Target, a DinB-like domain-containing protein from Mucilaginibacter: MIQSSLTHRLKDQHRAITPIIIKLNDRQIQQHVIRGKWSIHEHIAHLAKYQPVFIDRVRKILLMDNPEFEKYSAEDDDGFEIYCAFTTYELLKKISTDREVIYNLVTKLSPDKLDRKGSHPQYGKLDILEWTEFFLLHEAHHLFAIFQLTHSII

Starting nanobody, numbered sequentially along the chain: QVQLVESGGGMVQPGGSLRLSCAASGFGESKENSHWVRRAPGKGPEWVSTIDVKYGEFSYADSVEGRFTISRDNAKNTLYLQMNSLKPEDTALYYCAKNPSKKKKQRNTYWGQGTQVTVSS

Backbone model:
Amino acid sequence: MIQSSLTHRLKDQHRAITPIIIKLNDRQIQQHVIRGKWSIHEHIAHLAKYQPVFIDRVRKILLMDNPEFEKYSAEDDDGFEIYCAFTTYELLKKISTDREVIYNLVTKLSPDKLDRKGSHPQYGKLDILEWTEFFLLHEAHHLFAIFQLTHSII
Amino acid sequence: QVQLVESGGGMVQPGGSLRLSCAASGFGESKENSHWVRRAPGKGPEWVSTIDVKYGEFSYADSVEGRFTISRDNAKNTLYLQMNSLKPEDTALYYCAKNPSKKKKQRNTYWGQGTQVTVSS
């Protein structure tokens, strides 16, 4: 049985984006407030593109015996640049759609599947629940960055 | 005037193949990265593949890698997507797109009108 805290966060944590940005217009969401740093829009695009990356990692863990993954970098990901060209609305819709896939993928696994592992280049061998916690923590990091940016916009 | 026109879509059974084309006009010598993007009914957009203008390097979404191949014919100013081992999940409206390299600060993305691919029994 997967802990209820993890399943609730997996189902709903991404929905925090909307209330964080609700008072901003599109120009403010796309603004580069801090030189050399991502805009709110780019953080949202990154979260949207990272979901397919996580889906692929989980599927490989289910298919292969302890696959080894490379470190992910949005700056090296051609898909990230295309996601940045989508509207914020399109990105939020994509996040919701892919989250449903992720939620079903993880929560419907039998217990023996949850023990399967994949290797992170920095954190070593992680099982699917640990990978899911990492995914949620990574998302939370970017939610906090978005929050900080909303309080820096003039 | 810049224009991108896709063609080659259609209906195909699972396991089948299709080749999409994207004719580009109004671009000078190619200075743009070229991409395939798809939109499935009820889903947001999904990046499929990119060919990098500077090095001619290819990249693919994990969902299509090993099944799809991006290519181009510079003499015809045409981008291609060879799609093999098609699955119902590949059903979507497929767009080509062009934009400046990722190192440029201003990015104008040009889109075609799309070509429909339907994979069903």
């Amino acid at each position: 049985m997967i802990q209820s805290s993890l399943t609730h966060r997996l189902k709903d944590q991404h929905r925090a984006i909307t209330p964080i940005i609700i008072k901003l217009n599109d120009r403010q969401i796309q603004q580069h407030v801090i030189r050399g740093k991502w805009s709110i829009h780019e953080h949202i695009a990154h979260l949207a593109k990272y979901q397919p990356v996580f889906i692929d990692r989980v599927r490989k863990i289910l298919l292969m015996d302890n696959p080894e993954f490379e470190k992910y970098s949005a700056e090296d990901d051609d898909g990230f640049e295309i996601y940045c060209a989508f509207t914020t609305y399109e990105l939020l819709k994509k996040i919701s759609t892919d989250r449903e896939v992720i939620y079903n993928l993880v929560t419907k696994l039998s217990p023996d599947k949850l023990d399967r592992k994949g290797s992170h280049p920095q954190y070593g061998k992680l099982d699917i629940l640990e990978w899911t916690e990492f995914f949620l923590l990574h998302e939370a990091h970017h939610l906090f960055a978005i929050f900080q940016l909303t309080h820096s916009i003039i | 005037q810049v224009q991108l026109v896709e063609s080659g879509g259609g209906m195909v059974q699972p396991g089948g193949s299709l080749r999409l084309s994207c004719a580009a006009s109004g671009f000078g010598e190619s200075k743009e990265n070229s991409h395939w993007v798809r939109r499935a009914p009820g889903k947001g957009p999904e990046w499929v593949s990119t060919i990098d203008v500077k090095y001619g390097e290819f990249s693919y979404a994990d969902s299509v890698e090993g099944r799809f191949t991006i290519s181009r014919d510079n003499a015809k100013n045409t981008l291609y997507l060879q799609m093999n081992s098609l699955k119902p999940e590949d059903t979507a409206l497929y767009y080509c797109a062009k934009n400046p390299s990722k190192k440029k600060k201003q990015r104008n993305t040009y889109w075609g009108q799309g070509t429909q691919v339907t994979v069903s029994s």

All structures and binding changes described here were computed predictions, not laboratory measurements.

## Mutant 1: E29L and R107Y

Swapping E29L into the binder's CDR1 loop and R107Y into CDR3 was predicted to weaken binding. Position 29 had no steady target contact either way. Arg107 had formed a salt bridge with target Glu81, whereas tyrosine hydrogen-bonded to target Glu42 and lay against Cys84. Binder Lys43 also lost contact with target Thr97. The new contacts may not have repaid the lost charge pair, although neither swap was tested alone.

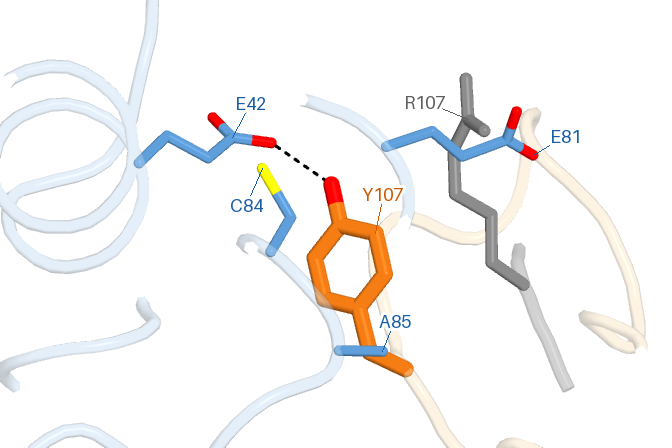
R107Y near target Glu42, Glu81 and Cys84, with the old side chain gray, the new one orange and target residues blue. These views use one predicted model apiece and draw its polar contacts as dashes; the description keeps to bonds found in a majority of the models.

## Mutant 2: K102A

With K102A in CDR3, the modelled interaction got much weaker. Lys102 had made a salt bridge with target Asp78 and rested against Glu81, and the mutant could not be placed reliably on the target. Alanine has neither the reach nor the positive charge of lysine, which probably suited this acidic patch.

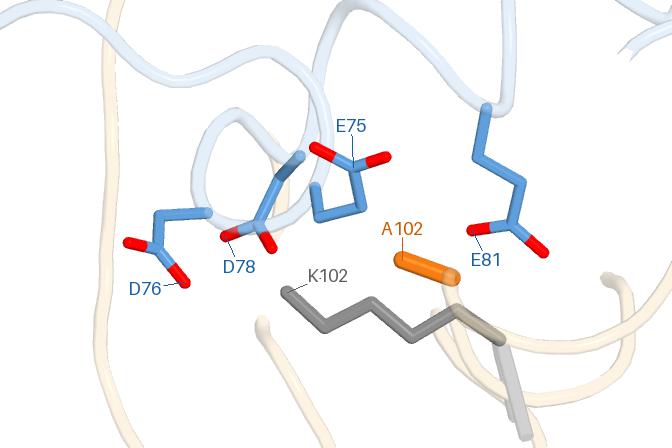
K102A beside target Glu75, Asp76, Asp78 and Glu81.

## Mutant 3: H35E and N99H

Combining H35E in CDR1 with N99H in CDR3 was expected to reduce affinity sharply. His35 had sat against target Ile82, which Asn99 only grazed. No dependable bound arrangement emerged. Glutamate would plausibly be unwelcome beside a hydrophobic side chain on an acidic surface, but the histidine at 99 could also have contributed.

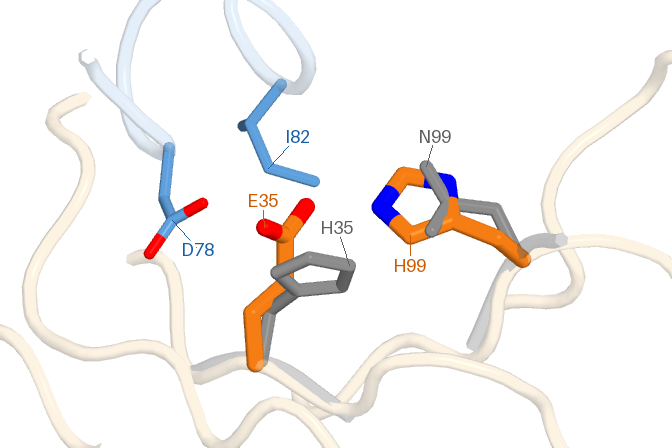
H35E and N99H overlaid on the parent complex, with target Asp78 and Ile82.

## Mutant 4: R107K and T109Q

The CDR3 swaps R107K and T109Q were predicted to weaken binding greatly. In the parent sequence, Arg107 paired with target Glu81 and Thr109 touched target Ala85; the mutant's contacts were uncertain. Lysine keeps the charge but lacks arginine's broad hydrogen-bonding group, while glutamine is longer and more flexible than threonine. Either difference could have mattered.

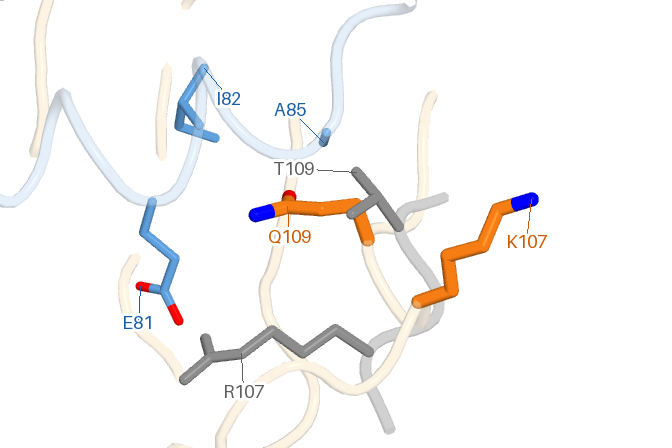
R107K and T109Q with target Glu81, Ile82 and Ala85.

## Mutant 5: T50R

The single swap T50R in CDR2 made the modelled interaction weaker. Thr50 had lain against target Asp78, so a positive charge here might look attractive, yet the arginine mutant had no convincing placement. A likely reading is that this position had too little room for a long side chain, whatever its charge.

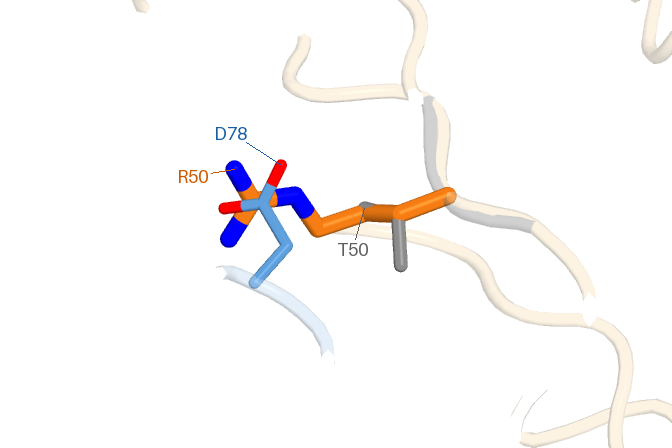
T50R overlaid on the parent complex beside target Asp78.

## Mutant 6: T50H

At the same position, T50H was expected to reduce affinity severely. The small threonine next to target Asp78 gave way to a rigid ring, and the binder's position became uncertain. Histidine and arginine differ chemically but are both larger than threonine, which supported crowding as the explanation.

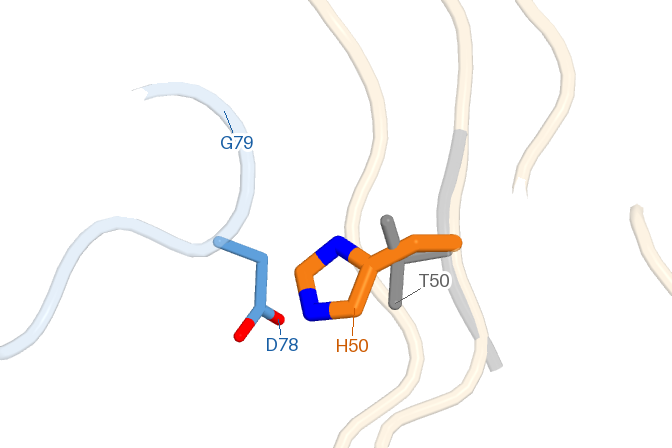
T50H overlaid on the parent complex near target Asp78 and Gly79.

## Mutant 7: T50H and S101N

Pairing T50H with the CDR3 swap S101N was predicted to weaken binding greatly. Thr50 had contacted target Asp78, while Ser101 only brushed target Glu81, and no trustworthy complex was obtained. Since T50H alone had already caused a large loss, this showed only that Asn101 did not rescue it.

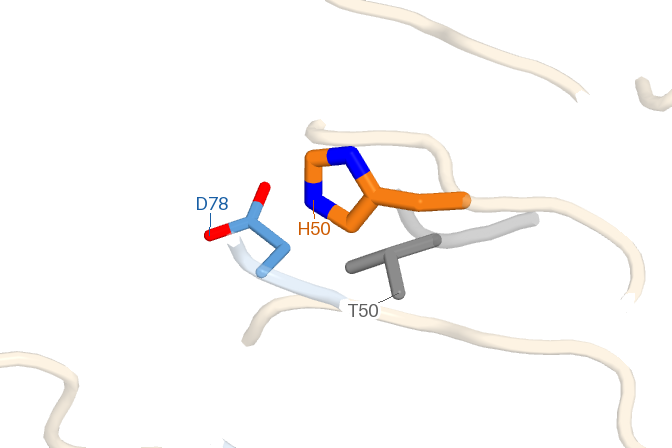
T50H next to target Asp78.

## Mutant 8: H35F and S59D

With H35F in CDR1 and S59D in CDR2, the modelled interaction became far weaker. His35 had leaned on target Ile82, and Ser59 had hydrogen-bonded to target Asp78. The new contacts could not be read with confidence. Aspartate at 59 would probably repel Asp78, and phenylalanine would remove the polar atoms of His35, but the two effects were not separated.

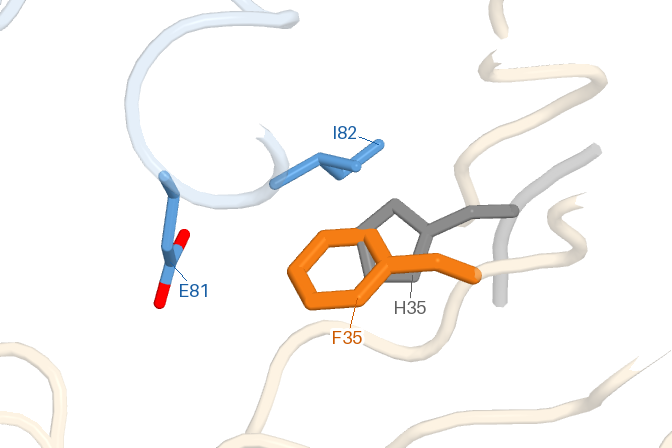
H35F with target Glu81 and Ile82.

## Mutant 9: K102L

The CDR3 swap K102L was expected to reduce affinity steeply. Leucine retains much of lysine's hydrocarbon bulk but cannot form its salt bridge with target Asp78, and the mutant found no clear seat on the target. Together with K102A, this suggested that the starting design depended on the charged tip of Lys102.

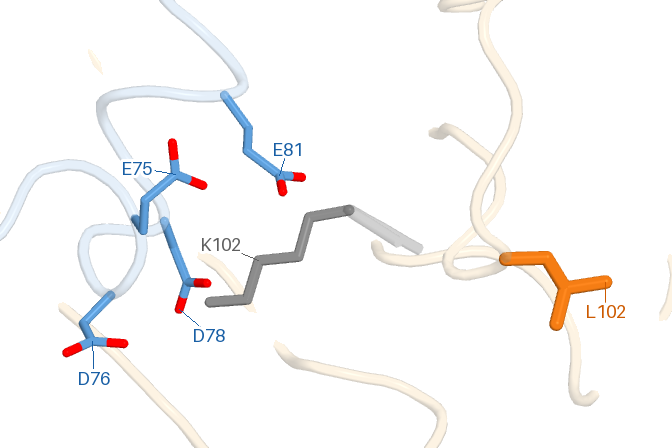
K102L overlaid on the parent complex, with target Glu75, Asp76, Asp78 and Glu81.

## Mutant 10: D52R

The CDR2 swap D52R was predicted to strengthen binding. Asp52 had made no lasting target contact, whereas Arg52 formed a salt bridge with target Asp78. Reversing the charge probably both added attraction and removed an acid from an acidic neighbourhood. The gain came even though binder Lys43 lost its contact with target Thr97. This mutant became the parent sequence.

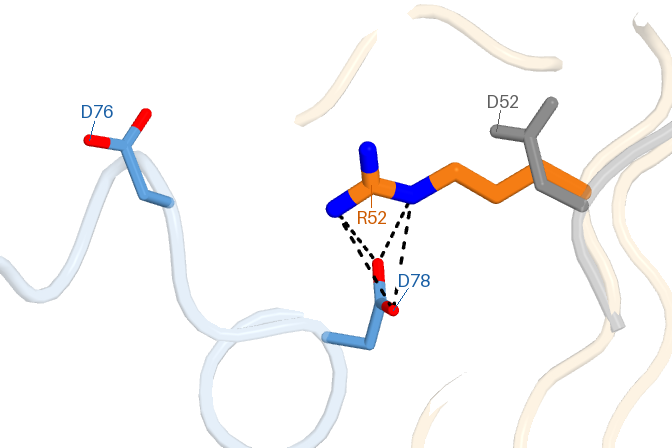
D52R beside target Asp76 and Asp78.

## Mutant 11: R52K and K103Y

On the new parent sequence, R52K in CDR2 with K103Y in CDR3 made the modelled interaction weaker. Lys52 kept the salt bridge to target Asp78, and Tyr103 skimmed target Glu81 where Lys103 had had no steady partner. These contacts did not explain the loss. Arginine's geometry or the positive charge at 103 may have mattered.

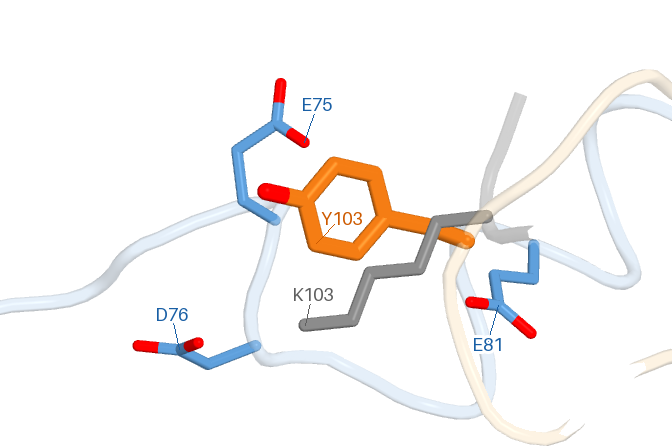
K103Y near target Glu75, Asp76 and Glu81.

## Mutant 12: Q106L

In CDR3, Q106L left predicted binding about the same. Gln106 had rested against target Cys84 and Ala85, and leucine kept only the Cys84 contact. The glutamine amide therefore seemed to contribute little, and a hydrophobic replacement offered no advantage. The swap was not kept.

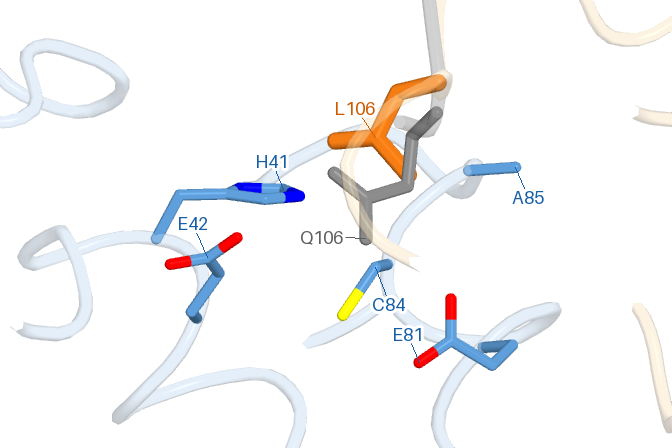
Q106L with target Glu81, Cys84 and Ala85.

## Mutant 13: R52M

The CDR2 swap R52M was expected to reduce affinity drastically. Methionine is long and flexible but uncharged, so it could not reproduce the salt bridge to target Asp78, and the complex was no longer predicted with confidence. Length alone apparently did not suffice at position 52.

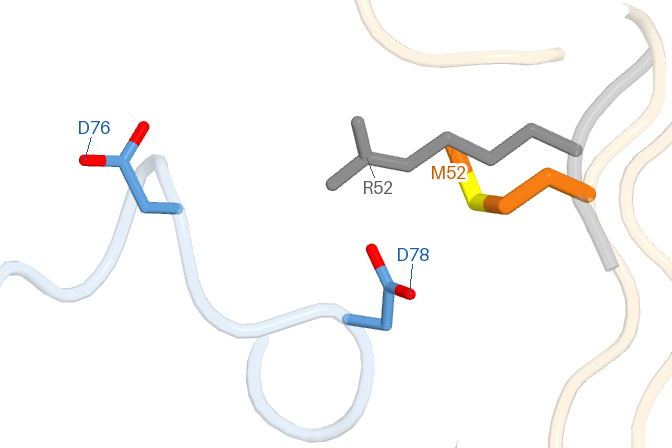
R52M beside target Asp76 and Asp78.

## Mutant 14: T50R

Tried again with Arg52 present, T50R was predicted to weaken binding greatly. As before, replacing the threonine that touched target Asp78 left the binder without a reliable placement. Crowding remained a plausible cause, perhaps compounded by repulsion between neighbouring arginines. The same residue that helped at 52 was thus harmful at 50.

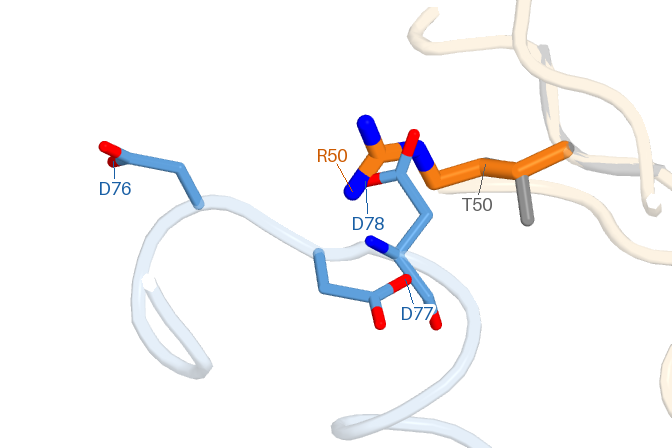
T50R overlaid on the parent complex near target Asp76, Asp77 and Asp78.

## Mutant 15: N33K and H35M

With the CDR1 swaps N33K and H35M, the modelled interaction got much weaker. Asn33 had no steady target partner, His35 lay against target Ile82, and the mutant's contacts were unresolved. Every mutant lacking His35 had fared badly, hinting that its ring fitted well there, but each had also carried a second swap.

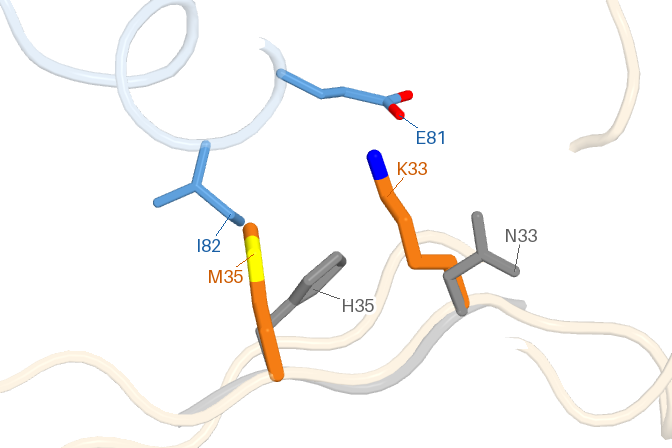
N33K and H35M overlaid on the parent complex, with target Glu81 and Ile82.

## Mutant 16: K103Y and T109M

Together, K103Y and T109M in CDR3 were expected to leave affinity essentially unchanged. Position 103 made no steady contact before or after, while Met109 touched target Ile82 in place of the threonine's Ala85. Binder Asn99 gained a hydrogen bond to target Glu81, but framework Trp111 lost its contact with target Phe86. Gains and losses may have cancelled, and neither swap was carried forward.

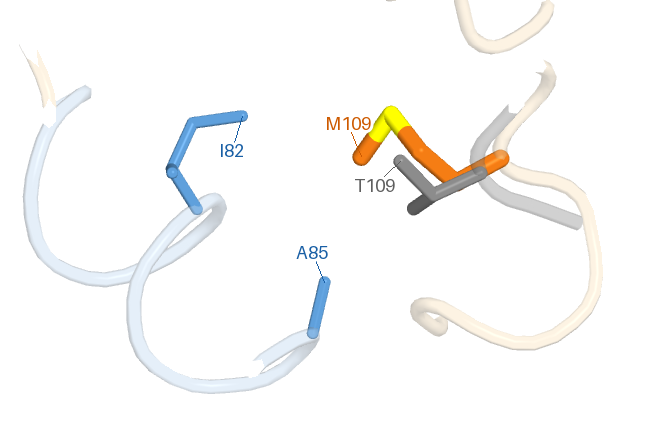
T109M with target Ile82 and Ala85.

## Mutant 17: N99P

The CDR3 swap N99P made little difference to predicted binding. Asn99 had lightly touched target Glu81 and Ile82, and proline grazed only Glu81. The binder shifted, so that its Asn33 and His35 hydrogen-bonded to target Glu81 and its Val37 met target Ile82. These added contacts brought no net benefit, and the parent sequence was retained.

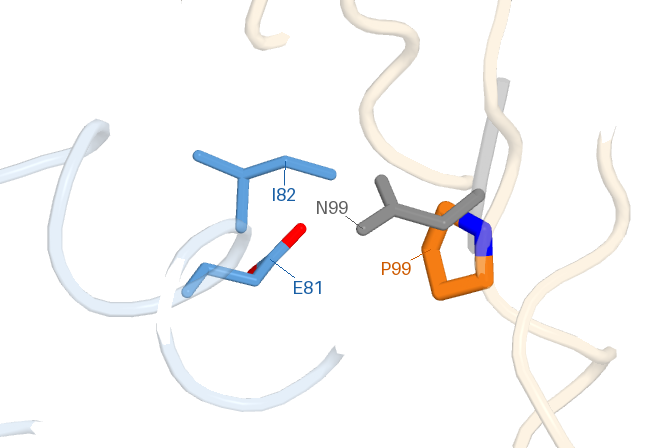
N99P near target Glu81 and Ile82.

## Mutant 18: K104R and Q106G

The CDR3 swaps K104R and Q106G were predicted to strengthen binding greatly. Lys104 had only brushed target Glu81, and Gln106 had lain against target Cys84 and Ala85. Now both Arg104 and Gly106 made backbone hydrogen bonds to Glu81. Between them, binder Lys105 gained a salt bridge with target Glu75 and settled against Phe80, while framework Lys43 regained target Thr97.

Glycine permits backbone angles that other residues disfavor, so it may have let the loop turn its amide groups toward Glu81. Neither swap was tested alone, however, so the credit belonged to the pair, and both were kept.

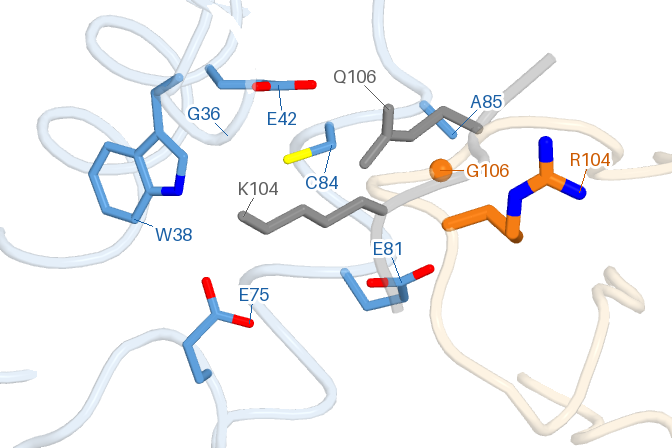
K104R and Q106G with target Glu42, Glu75, Glu81, Cys84 and Ala85.

## The resulting design

The best design was mutant 18, which carried D52R, K104R and Q106G. Its interface was modelled with confidence, and it was predicted to bind much more strongly than the starting nanobody.

Final sequence: QVQLVESGGGMVQPGGSLRLSCAASGFGESKENSHWVRRAPGKGPEWVSTIRVKYGEFSYADSVEGRFTISRDNAKNTLYLQMNSLKPEDTALYYCAKNPSKKRKGRNTYWGQGTQVTVSS

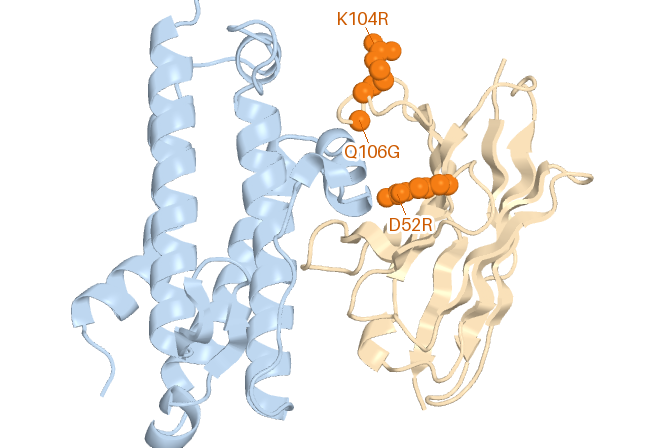
The whole final complex, with the target pale blue, the binder pale orange and the swapped positions D52R, K104R and Q106G as orange spheres.

## What this target wants from a binder

The predictions favored well-placed positive charges and hydrogen-bond donors facing target Glu75, Asp78 and Glu81. Around Asp78, that meant a binder with arginine at 52, a small threonine at 50 and a serine hydroxyl at 59. In CDR3, it meant Arg104, Lys105 and Gly106 offering their backbone to Glu81, with the lysine side chain reaching Glu75. Binder Lys102 mattered in the starting design, and Arg107 may have too, although neither was among the final design's steady contacts.

Much of the remaining interface relied on close packing. Binder His35 and Trp47 met target Ile82, with Trp47 also reaching Tyr83, and binder Thr109 met target Ala85. Framework Val37, Pro45 and Trp111 surrounded target Phe86, while Arg39 paired with target Glu90. These framework residues were never swapped, so their importance was inferred from contacts alone.

The predictions argued against bulk at binder position 50 and against uncharged replacements for Arg52 or, in the starting design, Lys102. With less certainty, because the swaps came in pairs, they also disfavored replacing His35 or Arg107 and placing an acid at 59.